Target, a response regulatory domain-containing protein from Aquificales: MEKVLIIDENLMLNSKIKQLATLAGYEAKIIAFFKEKDLSKIDEFNPDFVIVNLESKRNPVFELIPKIKEKNVKIVGYCGHTRTDLAGKAKEFGVDFVATNGMITSQLPQILEGIKKGIA

Starting minibinder: MLSEEDKQFDELFEKLVKEVGSGNPEEEYEKMYKYLAKEYGIDEEEYEEFKKLLLEQMKEEYKKRKAEEEQ

Co-folded model of the target and the binder:
Amino acid sequence: MEKVLIIDENLMLNSKIKQLATLAGYEAKIIAFFKEKDLSKIDEFNPDFVIVNLESKRNPVFELIPKIKEKNVKIVGYCGHTRTDLAGKAKEFGVDFVATNGMITSQLPQILEGIKKGIA
Amino acid sequence: MLSEEDKQFDELFEKLVKEVGSGNPEEEYEKMYKYLAKEYGIDEEEYEEFKKLLLEQMKEEYKKRKAEEEQ
């Protein structure tokens, strides 16, 4: 079973993302408060995808992204559709796919399948 | 299909939005906050901050839903 780790303190978004991942057959886990000390939890869970809220106010996601990439896992970032600045920054940091909030809450399975097939 | 655990999670989340967001006494739901904290990977030292965040978001969501119903 493929695994998804969700890093987001926005409870409405992270719960919807978990629901979509679970319905698509993924094992999904949420860590709402994620700090550098929690990086070992990625090794323990061994996710195929890490999904991060780029607008997070509680999690230092742009500091975490390079360290998560070192673990050789695919990273999906999301933000509001008007936050093209965050989308651009995430691409520069090597995030594998950047979605809008609408895309991540409606098209998550398609996004993940696209990354697996190398189409994204 | 959602697992039984996923259904319980979603049902609890929805219940808290309606109950807490509508102004019910927040202290009556402490067991539910603790259950959600464990599901969200919250350490005990983070619990009070998490509970504050949870309550704020539930109230905001309730207000958003009420506004949408009135359109």
């Amino acid at each position: 079973m493929e695994k998804v780790l969700i890093i987001d303190e926005n409870l409405m978004l992270n719960s919807k993302i978990k629901q979509l991942a679970t319905l698509a057959g993924y094992e999904a886990k949420i860590i709402a408060f994620f700090k550098e000390k929690d990086l070992s939890k990625i090794d323990e869970f061994n996710p195929d995808f890490v999904i991060v809220n780029l607008e997070s106010k509680r999690n230092p996601v742009f500091e975490l992204i390079p360290k998560i990439k070192e673990k050789n896992v695919k990273i999906v970032g999301y933000c509001g559709h008007t936050r093209t600045d965050l989308a651009g920054k995430a691409k520069e940091f090597g995030v594998d796919f950047v979605a809008t909030n609408g895309m991540i809450t409606s098209q998550l399975p398609q996004i993940l399948e696209g990354i697996k097939k190398g189409i994204a | 299909m959602l697992s039984e655990e996923d259904k319980q999670f979603d049902e609890l989340f929805e219940k808290l939005v309606k109950e807490v967001g509508s102004g019910n006494p927040e202290e009556e739901y402490e067991k539910m906050y603790k259950y959600l904290a464990k599901e969200y990977g919250i350490d005990e030292e983070e619990y009070e901050e998490f509970k504050k965040l949870l309550l704020e978001q539930m109230k905001e969501e309730y207000k958003k839903r009420k506004a949408e119903e009135e359109q």

All structures and binding outcomes described here were computed, and no measured affinity supports them.

## Variant 1

The pair p.Ile42Phe + p.Glu61Asp was predicted to be harmful. In the parent, binder loop residue Ile42 lay against target Phe33, and Glu61 in helix 3 against target Met12. The variant could not be placed reliably on the target, so its contacts were unknown. Either the bulkier ring or the shorter acid may have been responsible, and neither was kept.

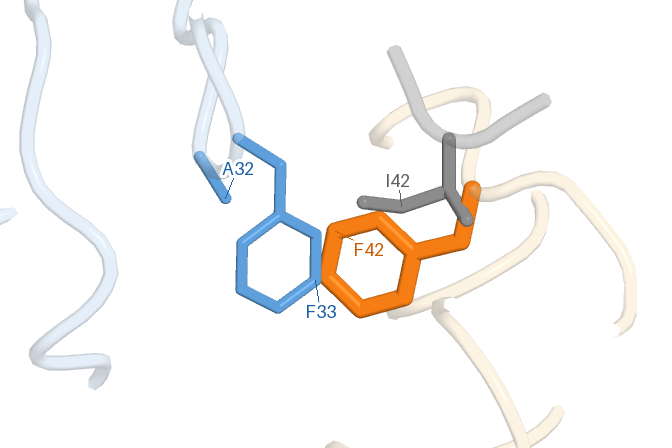
Binder p.Ile42Phe near target Ala32 and Phe33, with the old side chain gray, the new one orange and target residues blue. Throughout, dashed lines are the polar contacts of just the one model drawn; the discussion ignores those that don't recur across predictions.

## Variant 2

With p.Asp6Phe + p.Glu70Ala, predicted affinity was essentially unchanged. Phe6 in binder helix 1 touched target Thr22, as aspartate had, while position 70 had no lasting target contact in either form. Elsewhere, binder Glu56 gained a salt bridge to target Arg58, and binder Leu2 and Tyr40 lost some contacts. The parent was retained.

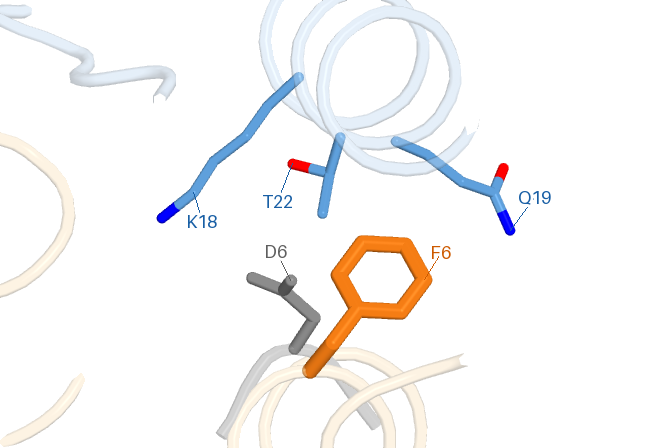
Binder p.Asp6Phe near target Lys18, Gln19 and Thr22.

## Variant 3

The modelled interaction got weaker with p.Gln57Leu + p.Glu61Asn, both in helix 3. Binder Gln57 had hydrogen-bonded to the backbone of target Glu9 and Leu11, which a leucine side chain cannot do, and Glu61 had touched target Met12. No dependable binding mode emerged, and the two effects could not be separated. Both mutations were discarded.

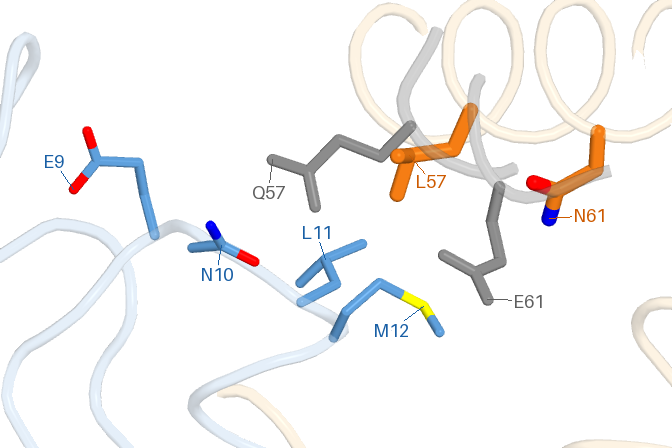
Binder p.Gln57Leu + p.Glu61Asn near target Glu9, Asn10, Leu11 and Met12.

## Variant 4

The mutation p.Glu49Leu came out behind in the prediction and was dropped. In binder helix 3, Glu49 had both rested against target Phe33 and formed a salt bridge with target Arg58. Leucine offers nonpolar surface but no charge, so loss of that pairing may explain why the variant's position on the target was uncertain.

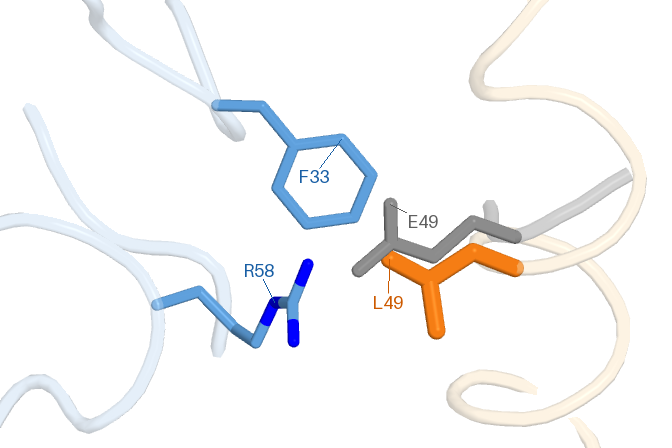
Binder p.Glu49Leu near target Phe33 and Arg58.

## Variant 5

Predicted affinity was higher with p.Glu46Asp, and this variant became the parent. The shorter acid in helix 3 preserved the contact with target Phe33 and the salt bridge to target Lys35. New contacts joined binder Phe9 to target Ser15, binder Glu45 to target Lys37, and the backbones of binder Gly41 and target Ile30. Binder Tyr40 lost its hydrogen bond to target Asn14 and its packing against Ala32. The shorter side chain may have let the binder settle differently.

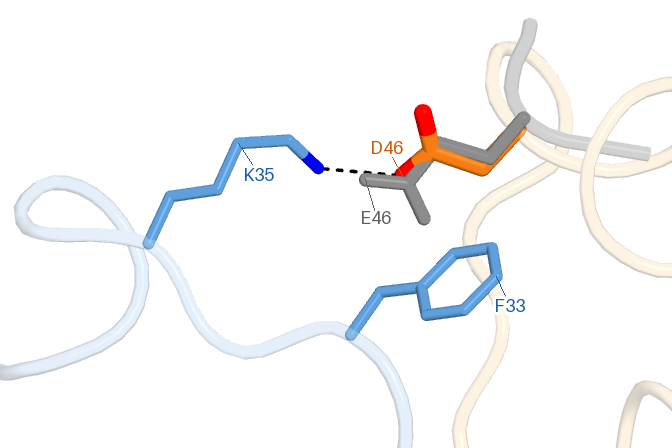
Binder p.Glu46Asp near target Phe33 and Lys35.

## Variant 6

Under p.Asp10Asn + p.Gln57Phe, the modelled interface deteriorated, and the parent stood. Asp10 in binder helix 1 had hydrogen-bonded to target Gln19, a role that asparagine can also fill. Phenylalanine, however, cannot reproduce the bonds from Gln57 to the target backbone. This made position 57 the likelier cause, although it was not mutated alone and the complex was too uncertain to interpret.

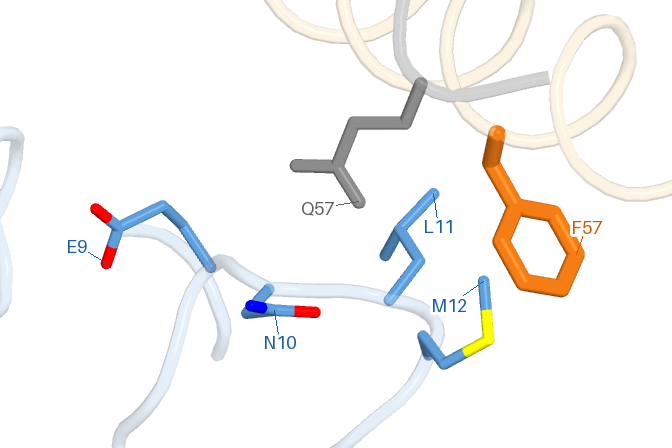
Binder p.Gln57Phe near target Glu9, Asn10, Leu11 and Met12.

## Variant 7

The combination p.Lys31Glu + p.Tyr40Phe, both in helix 2, was predicted to be helpful and was carried forward. Binder position 31 made no persistent target contact before or after. Phe40 retained tyrosine's packing against target Leu11, Asn14 and Ile30 and its backbone hydrogen bond with Ala32, suggesting that the hydroxyl was dispensable. Binder Phe50 and Met58 lost contact with target Phe33 and Met12, respectively. The contacts did not explain the gain, and neither mutation could be credited alone.

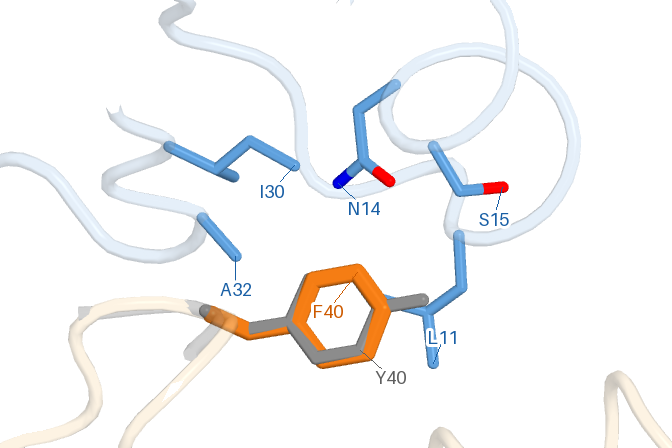
Binder p.Tyr40Phe near target Leu11, Asn14, Ser15, Ile30 and Ala32.

## Variant 8

The mutation p.Glu45Asp was predicted to be harmless, but brought no benefit and was not adopted. Shortening this helix 3 acid removed its salt bridge to target Lys37, while binder Met58 regained contact with target Met12. The bridge thus appeared inessential.

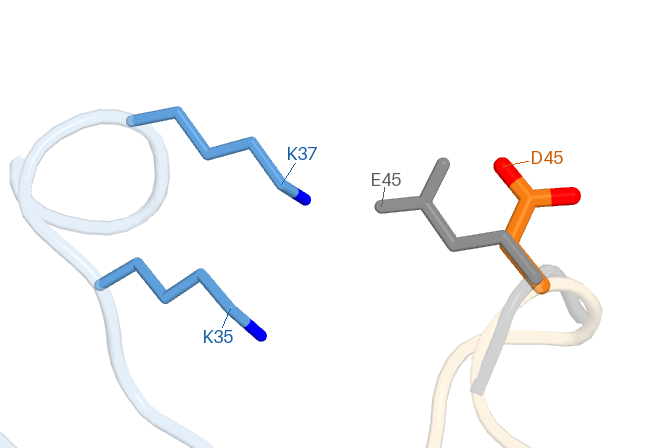
Binder p.Glu45Asp near target Lys35 and Lys37.

## Variant 9

The modelled interaction got stronger with p.Asp10Asn + p.Leu53His, giving a new parent. Binder Asn10 maintained the hydrogen bond to target Gln19. In helix 3, His53 kept leucine's contacts with target Glu9 and Phe33, reached Leu11, and hydrogen-bonded to the Glu9 backbone. Binder Gln57 lost its own bond to that backbone, and Asp46 its salt bridge to target Lys35. A polar ring plausibly suits a site combining nonpolar side chains with accessible backbone, but its contribution was not isolated.

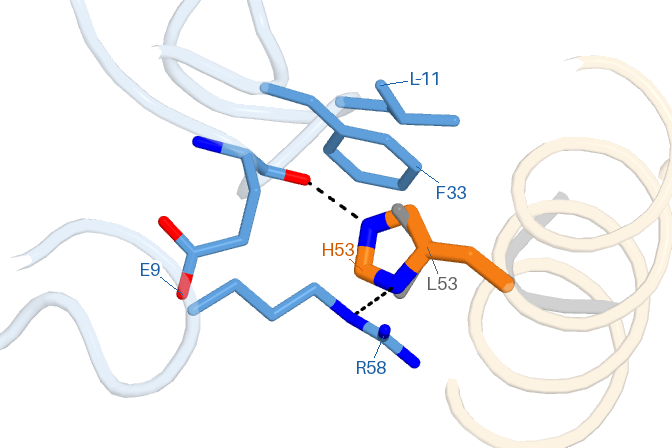
Binder p.Leu53His near target Glu9, Leu11, Phe33 and Arg58.

## Variant 10

Predicted affinity was lower with p.Phe40Lys, which was rejected. The lysine in helix 2 still touched target Leu11, Asn14 and Ile30 and added hydrogen bonds to Asn14 and Ser15, while binder Asp6 paired with target Lys18. However, binder Phe13 parted from target Leu11, and Asp46 from target Phe33. The added polar contacts probably could not repay the cost of replacing an aromatic ring with a charge beside nonpolar residues.

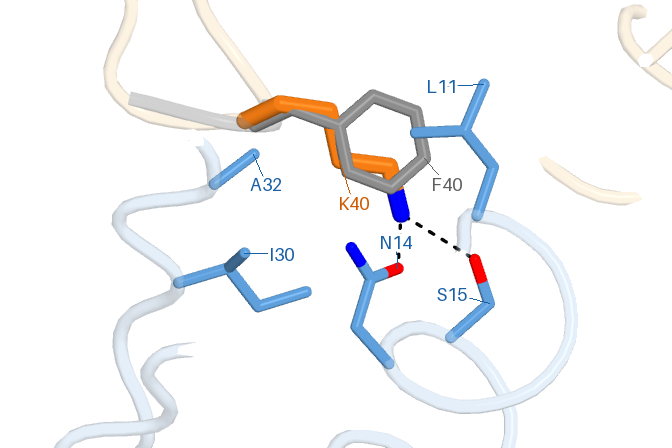
Binder p.Phe40Lys near target Leu11, Asn14, Ser15, Ile30 and Ala32.

## Variant 11

The mutation p.Leu54Met came out ahead in the prediction and entered the parent. Both side chains lay against target Leu11 from helix 3, but the longer, more flexible methionine may have fitted better. Binder Leu2 gained contacts with target Thr22 and Leu23, whereas Asp6 and Asn10 disengaged from target Gln19, and Asp46 lost its packing against target Phe33.

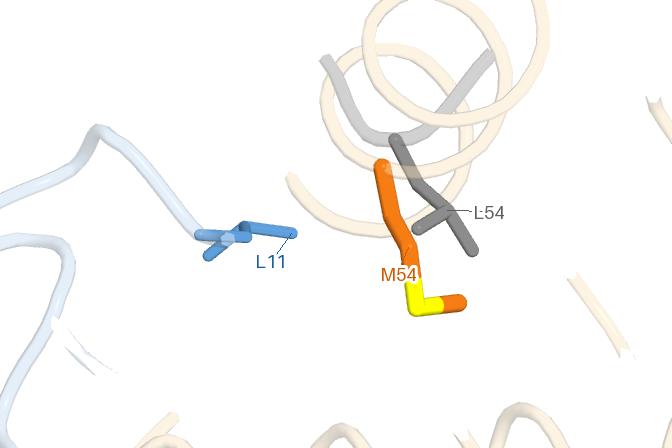
Binder p.Leu54Met near target Leu11.

## Variant 12

The pair p.Met1Ser + p.Asp6Glu left predicted affinity about level. The binder's first residue only grazed target Leu23 in either form. In helix 1, Glu6 turned marginal contacts into a salt bridge with target Lys18 and packing against Thr22. These brought no evident net benefit, and the parent was kept.

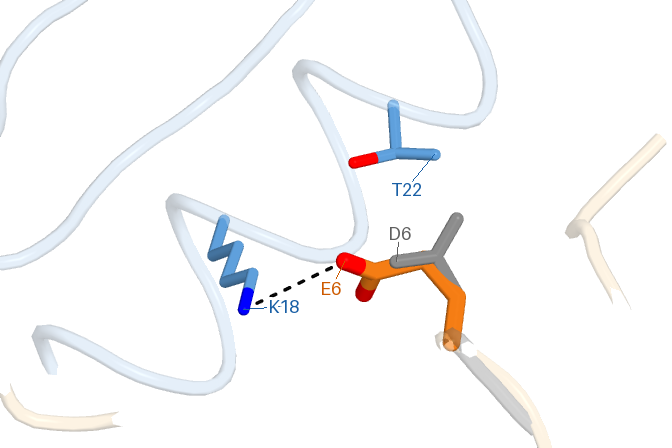
Binder p.Asp6Glu near target Lys18 and Thr22.

## Variant 13

The loop mutation p.Pro25Leu was predicted to be harmful and was set aside. Neither side chain engaged the target steadily, so contacts offered no explanation. Proline restricts the backbone and may have helped hold the binder's shape ahead of helix 2.

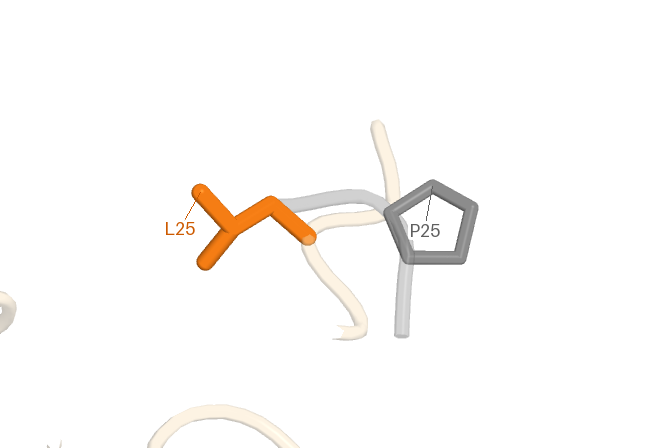
Binder p.Pro25Leu, with no target residue close enough to be drawn.

## Variant 14

Predicted affinity was far lower with p.Asp46Phe, and the parent remained. Asp46 in helix 3 had only brushed target Phe33 and Lys35, yet its replacement left no credible bound arrangement. Since shortening glutamate to aspartate here had helped, the site may have little room for a large ring, and may also prefer an acid near the target's lysines.

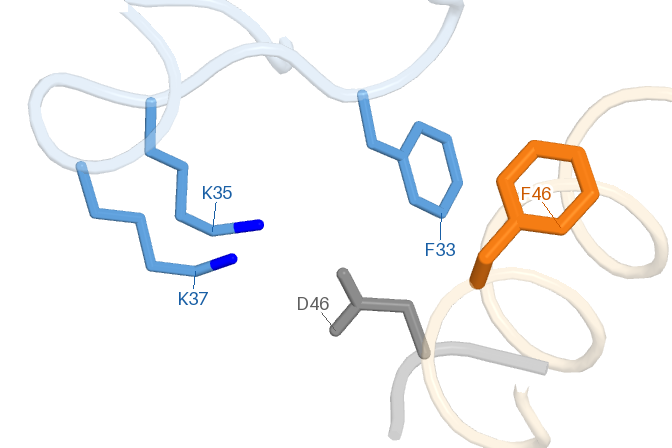
Binder p.Asp46Phe laid onto the parent's pose, near target Phe33, Lys35 and Lys37.

## Variant 15

The modelled interface deteriorated with p.Phe9Thr + p.Met54Leu, and neither was retained. Thr9 in helix 1 lost the contact that phenylalanine had made with target Ser15, while Leu54 still touched target Leu11. Binder contacts with target Gln19 returned and Phe40 reached Ser15, but Leu2 left target Thr22 and Glu39 lost its salt bridge to target Lys18. The result agreed with the earlier preference for Met54, leaving the effect of Thr9 unresolved.

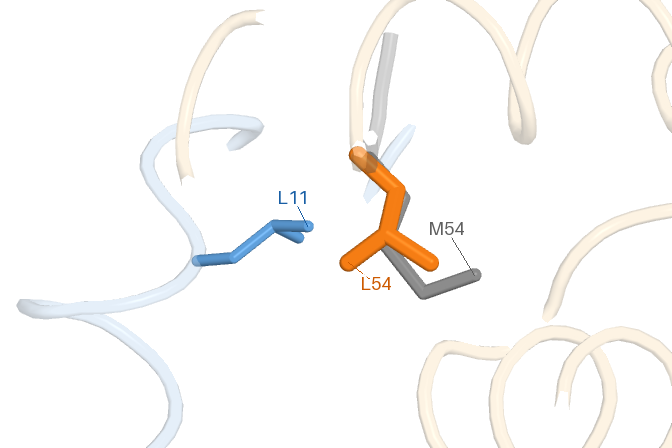
Binder p.Met54Leu near target Leu11.

## Variant 16

On its own, p.Met1Ser was predicted to be harmless, with no gain to carry forward. Like methionine, serine at the binder's N-terminus scarcely reached target Leu23, suggesting that this side chain contributed little.

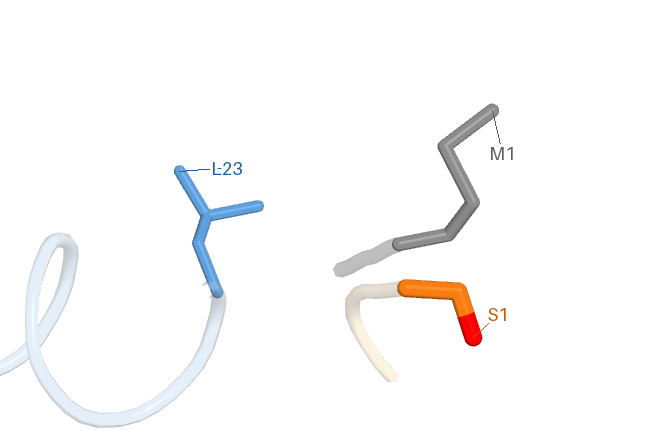
Binder p.Met1Ser near target Leu23.

## Final design and target preferences

The best design was variant 11, carrying p.Asp10Asn + p.Lys31Glu + p.Tyr40Phe + p.Glu46Asp + p.Leu53His + p.Leu54Met. Its predicted affinity was far higher than that of the starting binder, and its interface was modelled with confidence.

Final sequence: MLSEEDKQFNELFEKLVKEVGSGNPEEEYEEMYKYLAKEFGIDEEDYEEFKKHMLEQMKEEYKKRKAEEEQ

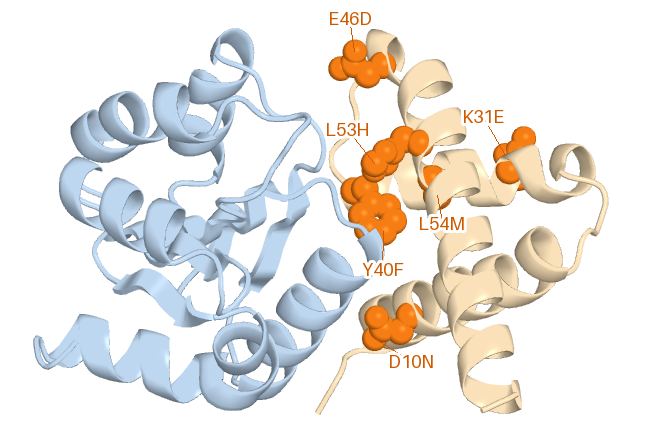
The final complex, with the target pale blue, the binder pale orange and side chains differing from the start as orange spheres.

The predictions favored nonpolar coverage of target Leu11 and Phe33, supplied by binder Phe13, Phe40, Ile42, Phe50 and Met54. Position 40 suited an aromatic ring, and position 54 preferred methionine to leucine. Binder His53 and Gln57 combined packing with hydrogen bonds to the target backbone, while the main chain of Phe40 and Gly41 bonded to target Ala32 and Ile30. Binder Glu39, Asp43 and Glu49 met target Lys18, Lys37/Lys41 and Arg58, respectively, and position 46 did best with a short acid.

The predictions disfavored a bulky ring at binder position 46, lysine at 40, and leucine in place of Glu49 or Pro25. Replacing Gln57 with a nonpolar residue or shortening Glu61 also fared poorly, though only in combination with other mutations. Changes at positions 1, 6, 45 and 70 made little predicted difference, and extra polar contacts alone did not ensure a stronger modelled interaction.